A binder at this site has to cover exposed β-strands where charged side chains sit beside hydrophobic ones, and any charge it takes out of water comes at a cost. The target was the bacterial miniconductance mechanosensitive channel, possibly just one domain of it. All structures and binding effects here were predicted by computer, not measured in a lab.

Target sequence: MTDTFKNWRGMSNSGCRRMKRSLFIDQSSVHFMSDEEQQKLKDFLLLDQYLNAKNSEIEEFNKHLSNQSRYNKRRLTNIGTFRAYVEFYLRQHKGIAQNQTIIVRQLQPTSQGLPLEIYAFTNTIAWVSYEAIQSDIFDHLIAILPEFGLRVYQAPSGHDLQRLTAEIHPS

Starting 64-residue minibinder: MSKEEREKLVEYYGERMFELMRKGKGAEKTQALLKFLRRNFTLDEYNRILDIAYEKYDAWEAAQ

A model of the two together, with the target as the first chain:
Amino acid sequence: MTDTFKNWRGMSNSGCRRMKRSLFIDQSSVHFMSDEEQQKLKDFLLLDQYLNAKNSEIEEFNKHLSNQSRYNKRRLTNIGTFRAYVEFYLRQHKGIAQNQTIIVRQLQPTSQGLPLEIYAFTNTIAWVSYEAIQSDIFDHLIAILPEFGLRVYQAPSGHDLQRLTAEIHPS
Amino acid sequence: MSKEEREKLVEYYGERMFELMRKGKGAEKTQALLKFLRRNFTLDEYNRILDIAYEKYDAWEAAQ
Repeated sequence: MTDTFKNWRGMSNSGCRRMKRSLFIDQSSVHFMSDEEQQKLKDFLLLDQYLNAKNSEIEEFNKHLSNQSRYNKRRLTNIGTFRAYVEFYLRQHKGIAQNQTIIVRQLQPTSQGLPLEIYAFTNTIAWVSYEAIQSDIFDHLIAILPEFGLRVYQAPSGHDLQRLTAEIHPS
Repeated sequence: MSKEEREKLVEYYGERMFELMRKGKGAEKTQALLKFLRRNFTLDEYNRILDIAYEKYDAWEAAQ
């Protein structure tokens, strides 16, 4: 009953339920993308339109630099490209209301990693369907992170520390 | 541009984003505004703009 009542509040929003949740990225996995990495993403994840357009924008921006100070140049990052991918993925996901706002944004880094916040609305108010849609999306996003050279934040475990110690002192 | 002028822009675009969110139309229009904001504001300013929009949206929704 209580969950049904809360879902009815969301029904004033065209039968949609808000999803606001972050994927926490390991900040050490963030880097500038090489041409090779970009080409692999174009071929594998159909990001060619985005990457071509973004490279054109970057080229135009860099033309305004005083004979092209390399330290001031804009460069493509894997996290920015992943954010664009998440936006594209959500815009074609049948569980997401396409007539509602979809926002994917990077928040301030935390001790739990770099949050990438997803703000969107599911096509349903039912809690079970909402959870299935959310899980489907986040499972996919976690699984595809390595294609962008990204990792989910994970605090070092005791096992991780033992493995590092063995590598330093192989004896 | 002065810090005061930038603060006024942050407030202005927070209201603009809220109005697009409230209308419930044009996910593509909100994407266009988001792309513009990413290019023209720092990350901190961008997030402040969206926090303003979220707060206004939550208040509007609660009043329905």

At the start, binder helices 1 and 2 set Met21 against target Thr101 and Tyr119, and Leu34 against target Ile103. Helix 3 supplied a largely polar face. Each trial mutated the best design so far, which I call the parent.

Relative to the parent, K35R kept predicted affinity at baseline. Neither lysine nor arginine at this helix 2 position made a lasting target contact, and the mutation was dropped.

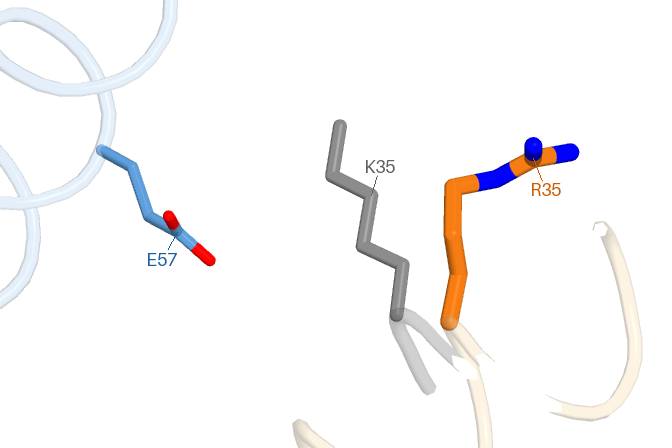
K35R is shown with target Glu57, with the old side chain gray, the new one orange and the target residue blue. Only one of the repeated predictions is pictured each time, with dashes for its possible hydrogen bonds; only those that persist from model to model count as bonds in the text.

The predicted effect of R39K+Y54W was much weaker binding. In helix 2, binder Arg39 had formed a salt bridge with target Glu57. In helix 3, binder Tyr54 had nestled among target Lys20, Ile103, Arg105 and Tyr119 and hydrogen bonded to Glu117. The variant could not be placed reliably and was discarded. Either mutation could have been responsible.

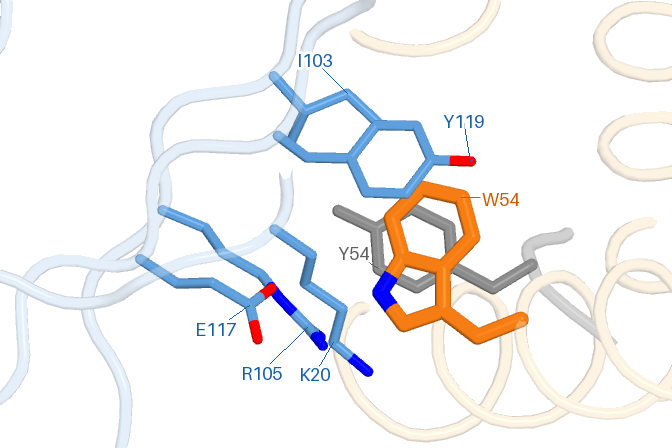
Y54W is shown with target Lys20, Ile103, Arg105, Glu117 and Tyr119.

As for Y57W, it left predicted affinity about as it was. Tryptophan at this helix 3 position lost the tyrosine's hydrogen bond to target Asn13 but still lay against target Phe121, suggesting that the bond contributed little. The parent stayed.

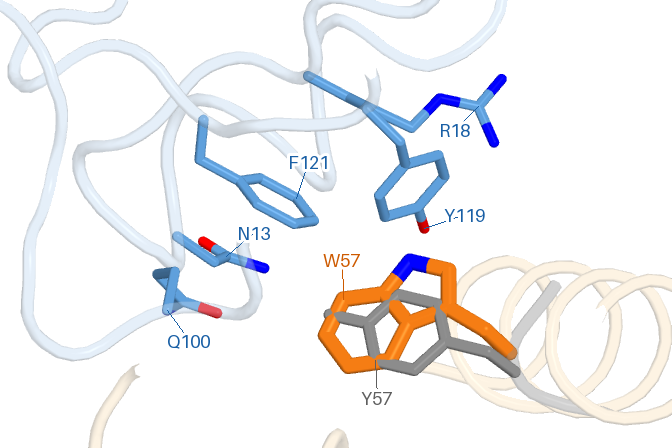
Y57W is shown with target Asn13, Tyr119 and Phe121.

Against the target, the E61P variant was predicted to perform worse than the parent. Binder Glu61, late in helix 3, had only grazed target Asn13, and proline held no contact. Proline lacks the backbone NH that a helix uses, so the cost may have been structural. It was rejected.

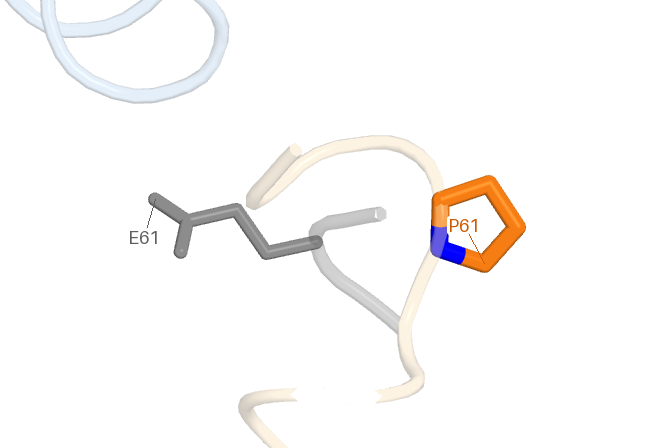
E61P is shown with the old binder laid onto the new pose and no target residue near enough to draw.

In models of the complex, the G24F variant bound about as favorably as the parent. This binder loop glycine had brushed target Asn99 and Gln100, while phenylalanine found no steady partner for its ring. Glycine was retained.

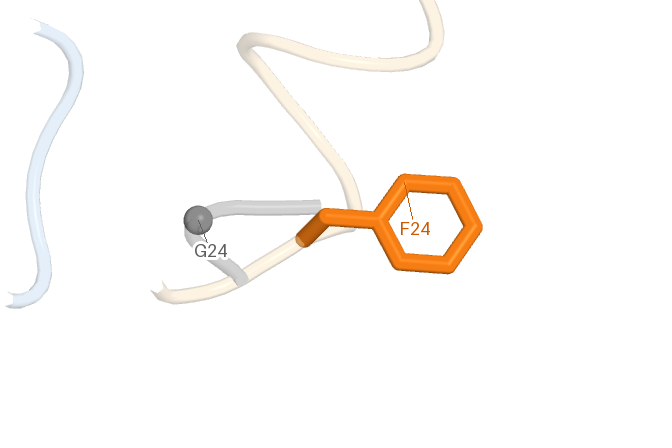
G24F is shown with the old binder overlaid on the new pose and no target residue within drawing range.

With the parent as the baseline, D51L sharply lowered predicted affinity. Binder Asp51 in helix 3 had formed a salt bridge with target Arg105, and the leucine variant had no dependable binding position. Leucine is similar in shape but uncharged, so it probably left the arginine's charge uncompensated. Aspartate stayed.

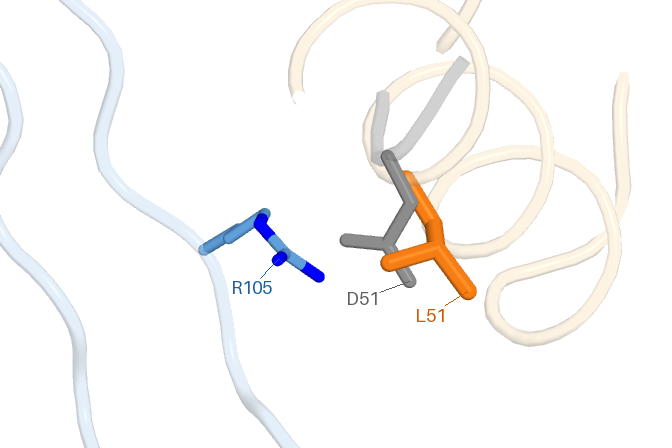
D51L is shown with target Arg105.

The expected effect of Y57R was neither stronger nor weaker binding. Like tryptophan, arginine rested against target Phe121 without the hydrogen bond to target Asn13. Its long side chain apparently stood in for an aromatic ring, but it was not adopted.

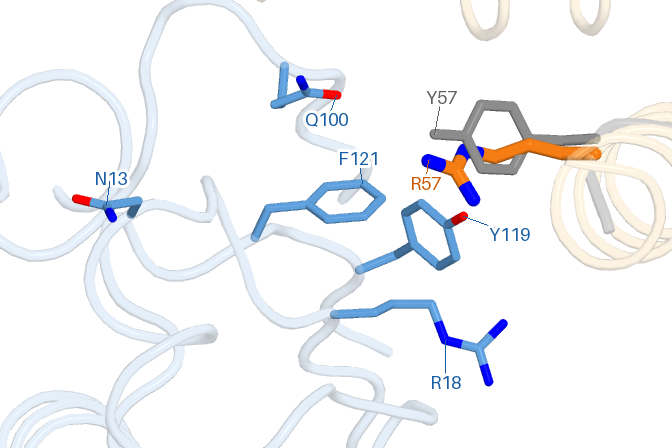
Y57R is shown with target Asn13, Arg18 and Phe121.

Y54E left modelled affinity essentially unchanged. Glutamate kept the contact with target Tyr119 and traded the ring's other contacts for salt bridges to target Lys20 and Arg105. It also put a negative charge beside target Glu117, formerly a hydrogen bond partner. Gains and losses plausibly cancelled, and the parent stood.

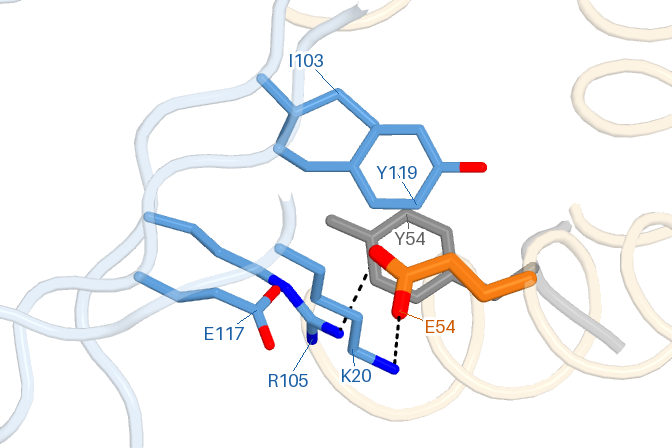
Y54E is shown with target Lys20, Arg105, Glu117 and Tyr119.

The L50V variant performed better than the parent in the predictions. Both side chains reached from helix 3 to target Ile103 and Arg105, but binder Tyr54 now also packed against target Glu117. The smaller valine may have let the helix settle more snugly. This became the parent.

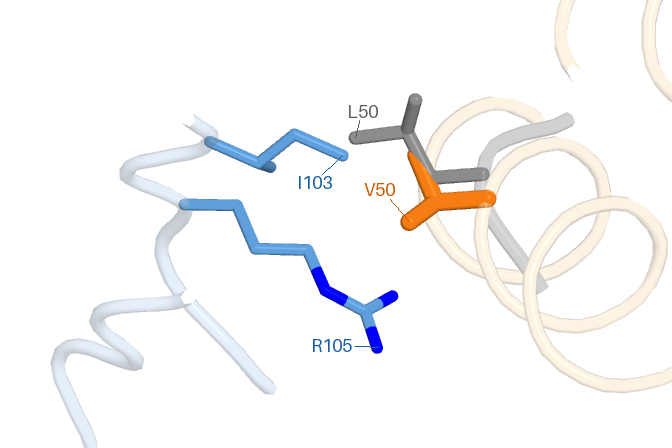
L50V is shown with target Ile103 and Arg105.

In the computed complex, D44T+A62T bound about as well as the new parent. In helix 3, binder Thr44 turned a glancing contact with target Gln108 into a hydrogen bond, while position 62 remained unengaged. Elsewhere, hydrogen bonds to the target backbone disappeared, from binder Ala27 to target Gln98 and Gln100 and from binder Arg38 to target Val104. That may have offset the gain, and neither mutation was kept.

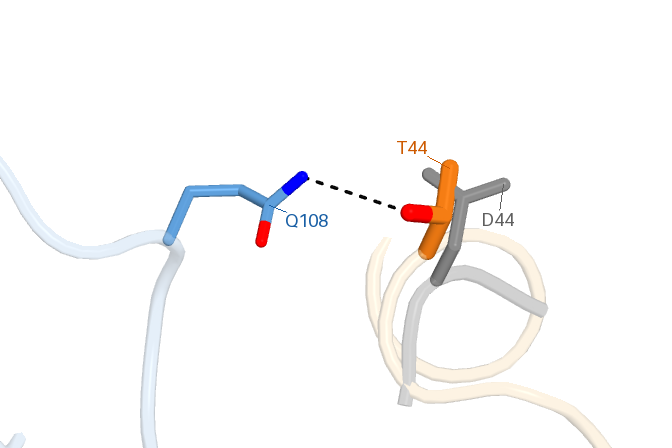
D44T is shown with target Gln108.

Compared with the parent, V50P greatly lowered expected affinity. Proline still touched target Arg105 but lost target Ile103, which binder Thr30 picked up. Binder Ala27 lost its backbone hydrogen bonds, and binder Arg38 its salt bridge to target Glu87. A proline inside helix 3 probably distorted it enough to disturb distant contacts, so valine stayed.

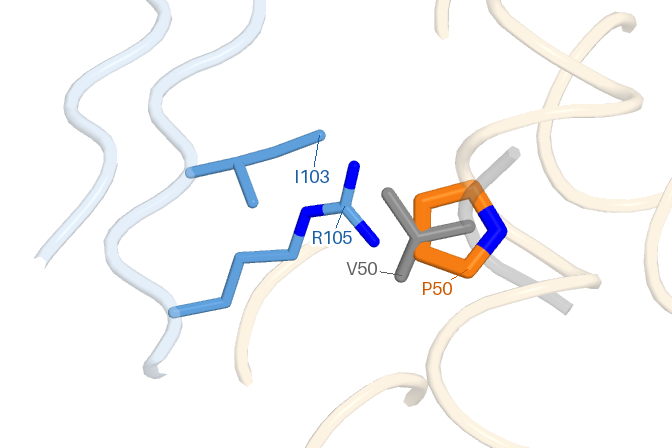
V50P is shown with target Ile103 and Arg105.

The predicted effect of M17L+Y57L was stronger binding. Binder position 17 in helix 1 had no steady target contact before or after, and Leu57 gave up target Phe121 to skim target Tyr119. The binder shifted, bringing its Met21 onto target Ile103 and its Ala27 onto target Asn99, at the expense of Ala27's backbone hydrogen bonds and its contact with target Ile102. The local contacts do not explain the gain, and neither mutation was tested alone. Both were carried forward.

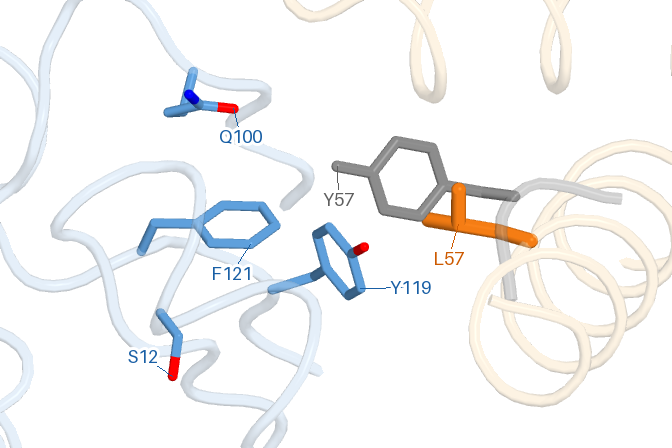
Y57L is shown with target Ser12, Gln100, Tyr119 and Phe121.

As for K23E+V50L, it weakened predicted affinity severely. Binder loop position 23 stayed out of steady contact, and Leu50 reached target Ile103 and Arg105, where valine had by now touched only Arg105. Binder Tyr54 gained contact with that arginine but lost its hydrogen bond to target Glu117, while binder Ala27 and Tyr46 came off target Asn99 and Arg105, respectively. This fits the earlier preference for valine, although the charge reversal may also have mattered. The pair was dropped.

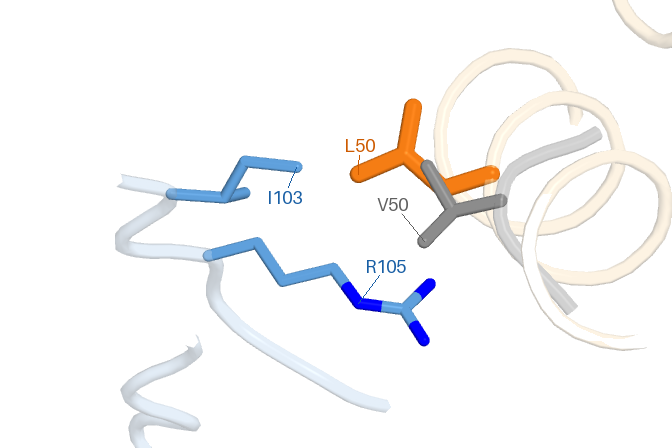
V50L is shown with target Ile103 and Arg105.

Tried on the current parent, D51L was predicted to perform far worse. Replacing the salt bridge partner of target Arg105 again left no trustworthy complex, so the intervening changes had apparently not made that charge dispensable. The parent was retained.

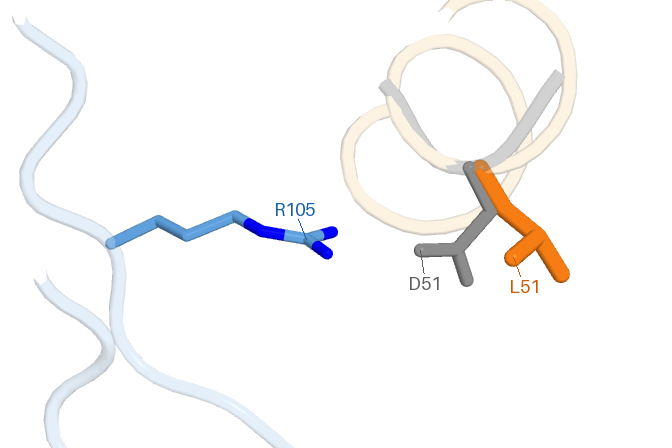
D51L is shown with target Arg105, with the variant laid onto the earlier design's pose.

In the models, R39H+V50W bound far less favorably than the parent. Binder Arg39 had only a marginal contact with target Glu57 by then, whereas binder Val50 sat against target Arg105. The variant could not be positioned with confidence and was set aside. I suspect crowding by tryptophan, but this trial did not isolate it.

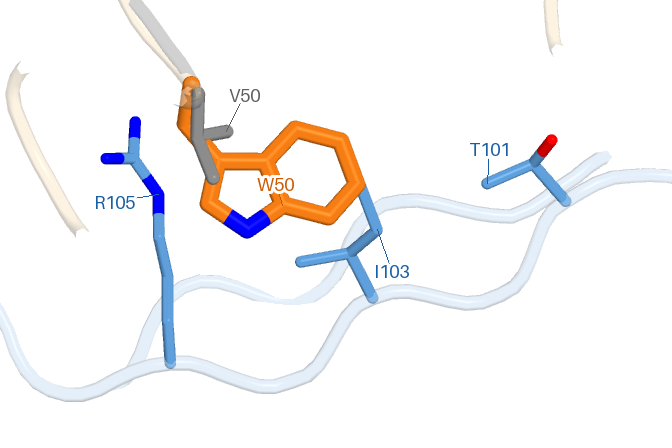
V50W is shown with target Thr101, Ile103 and Arg105, with the variant overlaid on the earlier design's pose.

Relative to the parent, Y54W alone lowered computed affinity steeply. Binder Tyr54 had fitted against target Lys20, Ile103, Glu117 and Tyr119, hydrogen bonding to the glutamate, and tryptophan gave no reliable arrangement. Since Y54E had been tolerated on an earlier parent, the indole's bulk or shape seems the likely trouble. Tyrosine stayed.

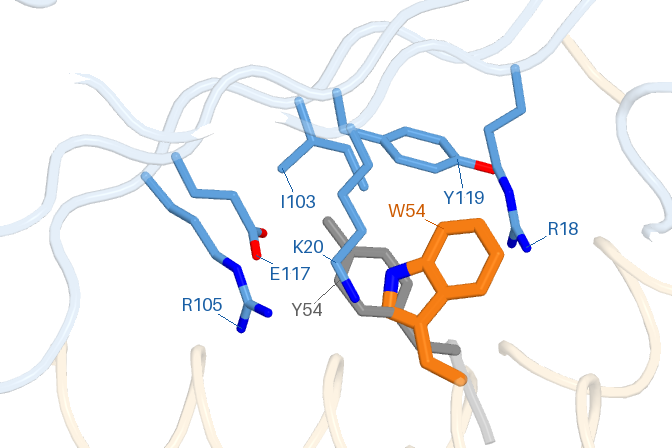
Y54W is shown with target Lys20, Ile103, Glu117 and Tyr119.

The expected effect of T30S was stronger binding. Serine at this helix 2 position preserved the threonine's contact with target Thr101 and added a hydrogen bond to it. Losing the methyl group may have freed the hydroxyl to turn toward its partner. The mutation was kept.

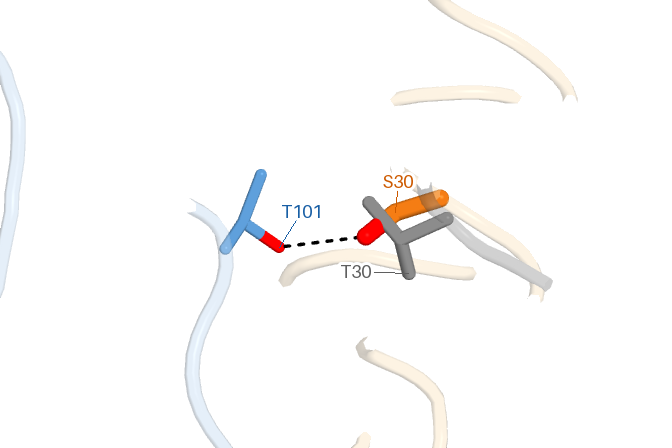
T30S is shown with target Thr101.

The best design overall was M17L+T30S+L50V+Y57L, which had a confidently modelled interface and was predicted to bind far better than the start.

Final sequence: MSKEEREKLVEYYGERLFELMRKGKGAEKSQALLKFLRRNFTLDEYNRIVDIAYEKLDAWEAAQ

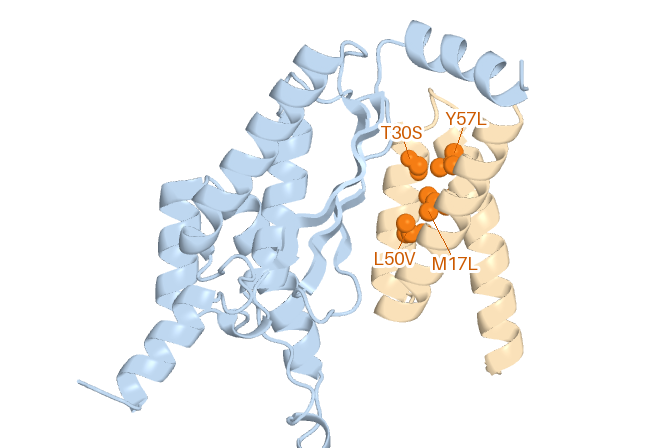
The whole final complex is shown with the target pale blue, the binder pale orange and side chains that differ from the start as orange spheres.

For this target, the predictions favor a binder built around target Arg105 and Ile103. On binder helix 3, that means the negative charge of Asp51, a compact hydrophobic residue like Val50, and Tyr54 beside target Glu117, although glutamate matched that tyrosine in the starting design. On helix 2, they favor the small hydroxyl side chain of Ser30 facing target Thr101.

Other contacts in the final model were never tested by mutation. Binder Met21 and Leu34 covered target Ile103, binder Tyr46 and Asn47 engaged target Arg105, and binder Gln31 and Asn47 hydrogen bonded to the target backbone. Binder Arg38 and Asp58 paired with target Glu87 and Arg18, respectively.

Binder position 57 accepted varied side chains, with leucine favored in combination with Leu17. The predictions argue against putting leucine in place of binder Asp51, tryptophan at 54, proline in helix 3 and, probably, anything bulkier than valine at 50.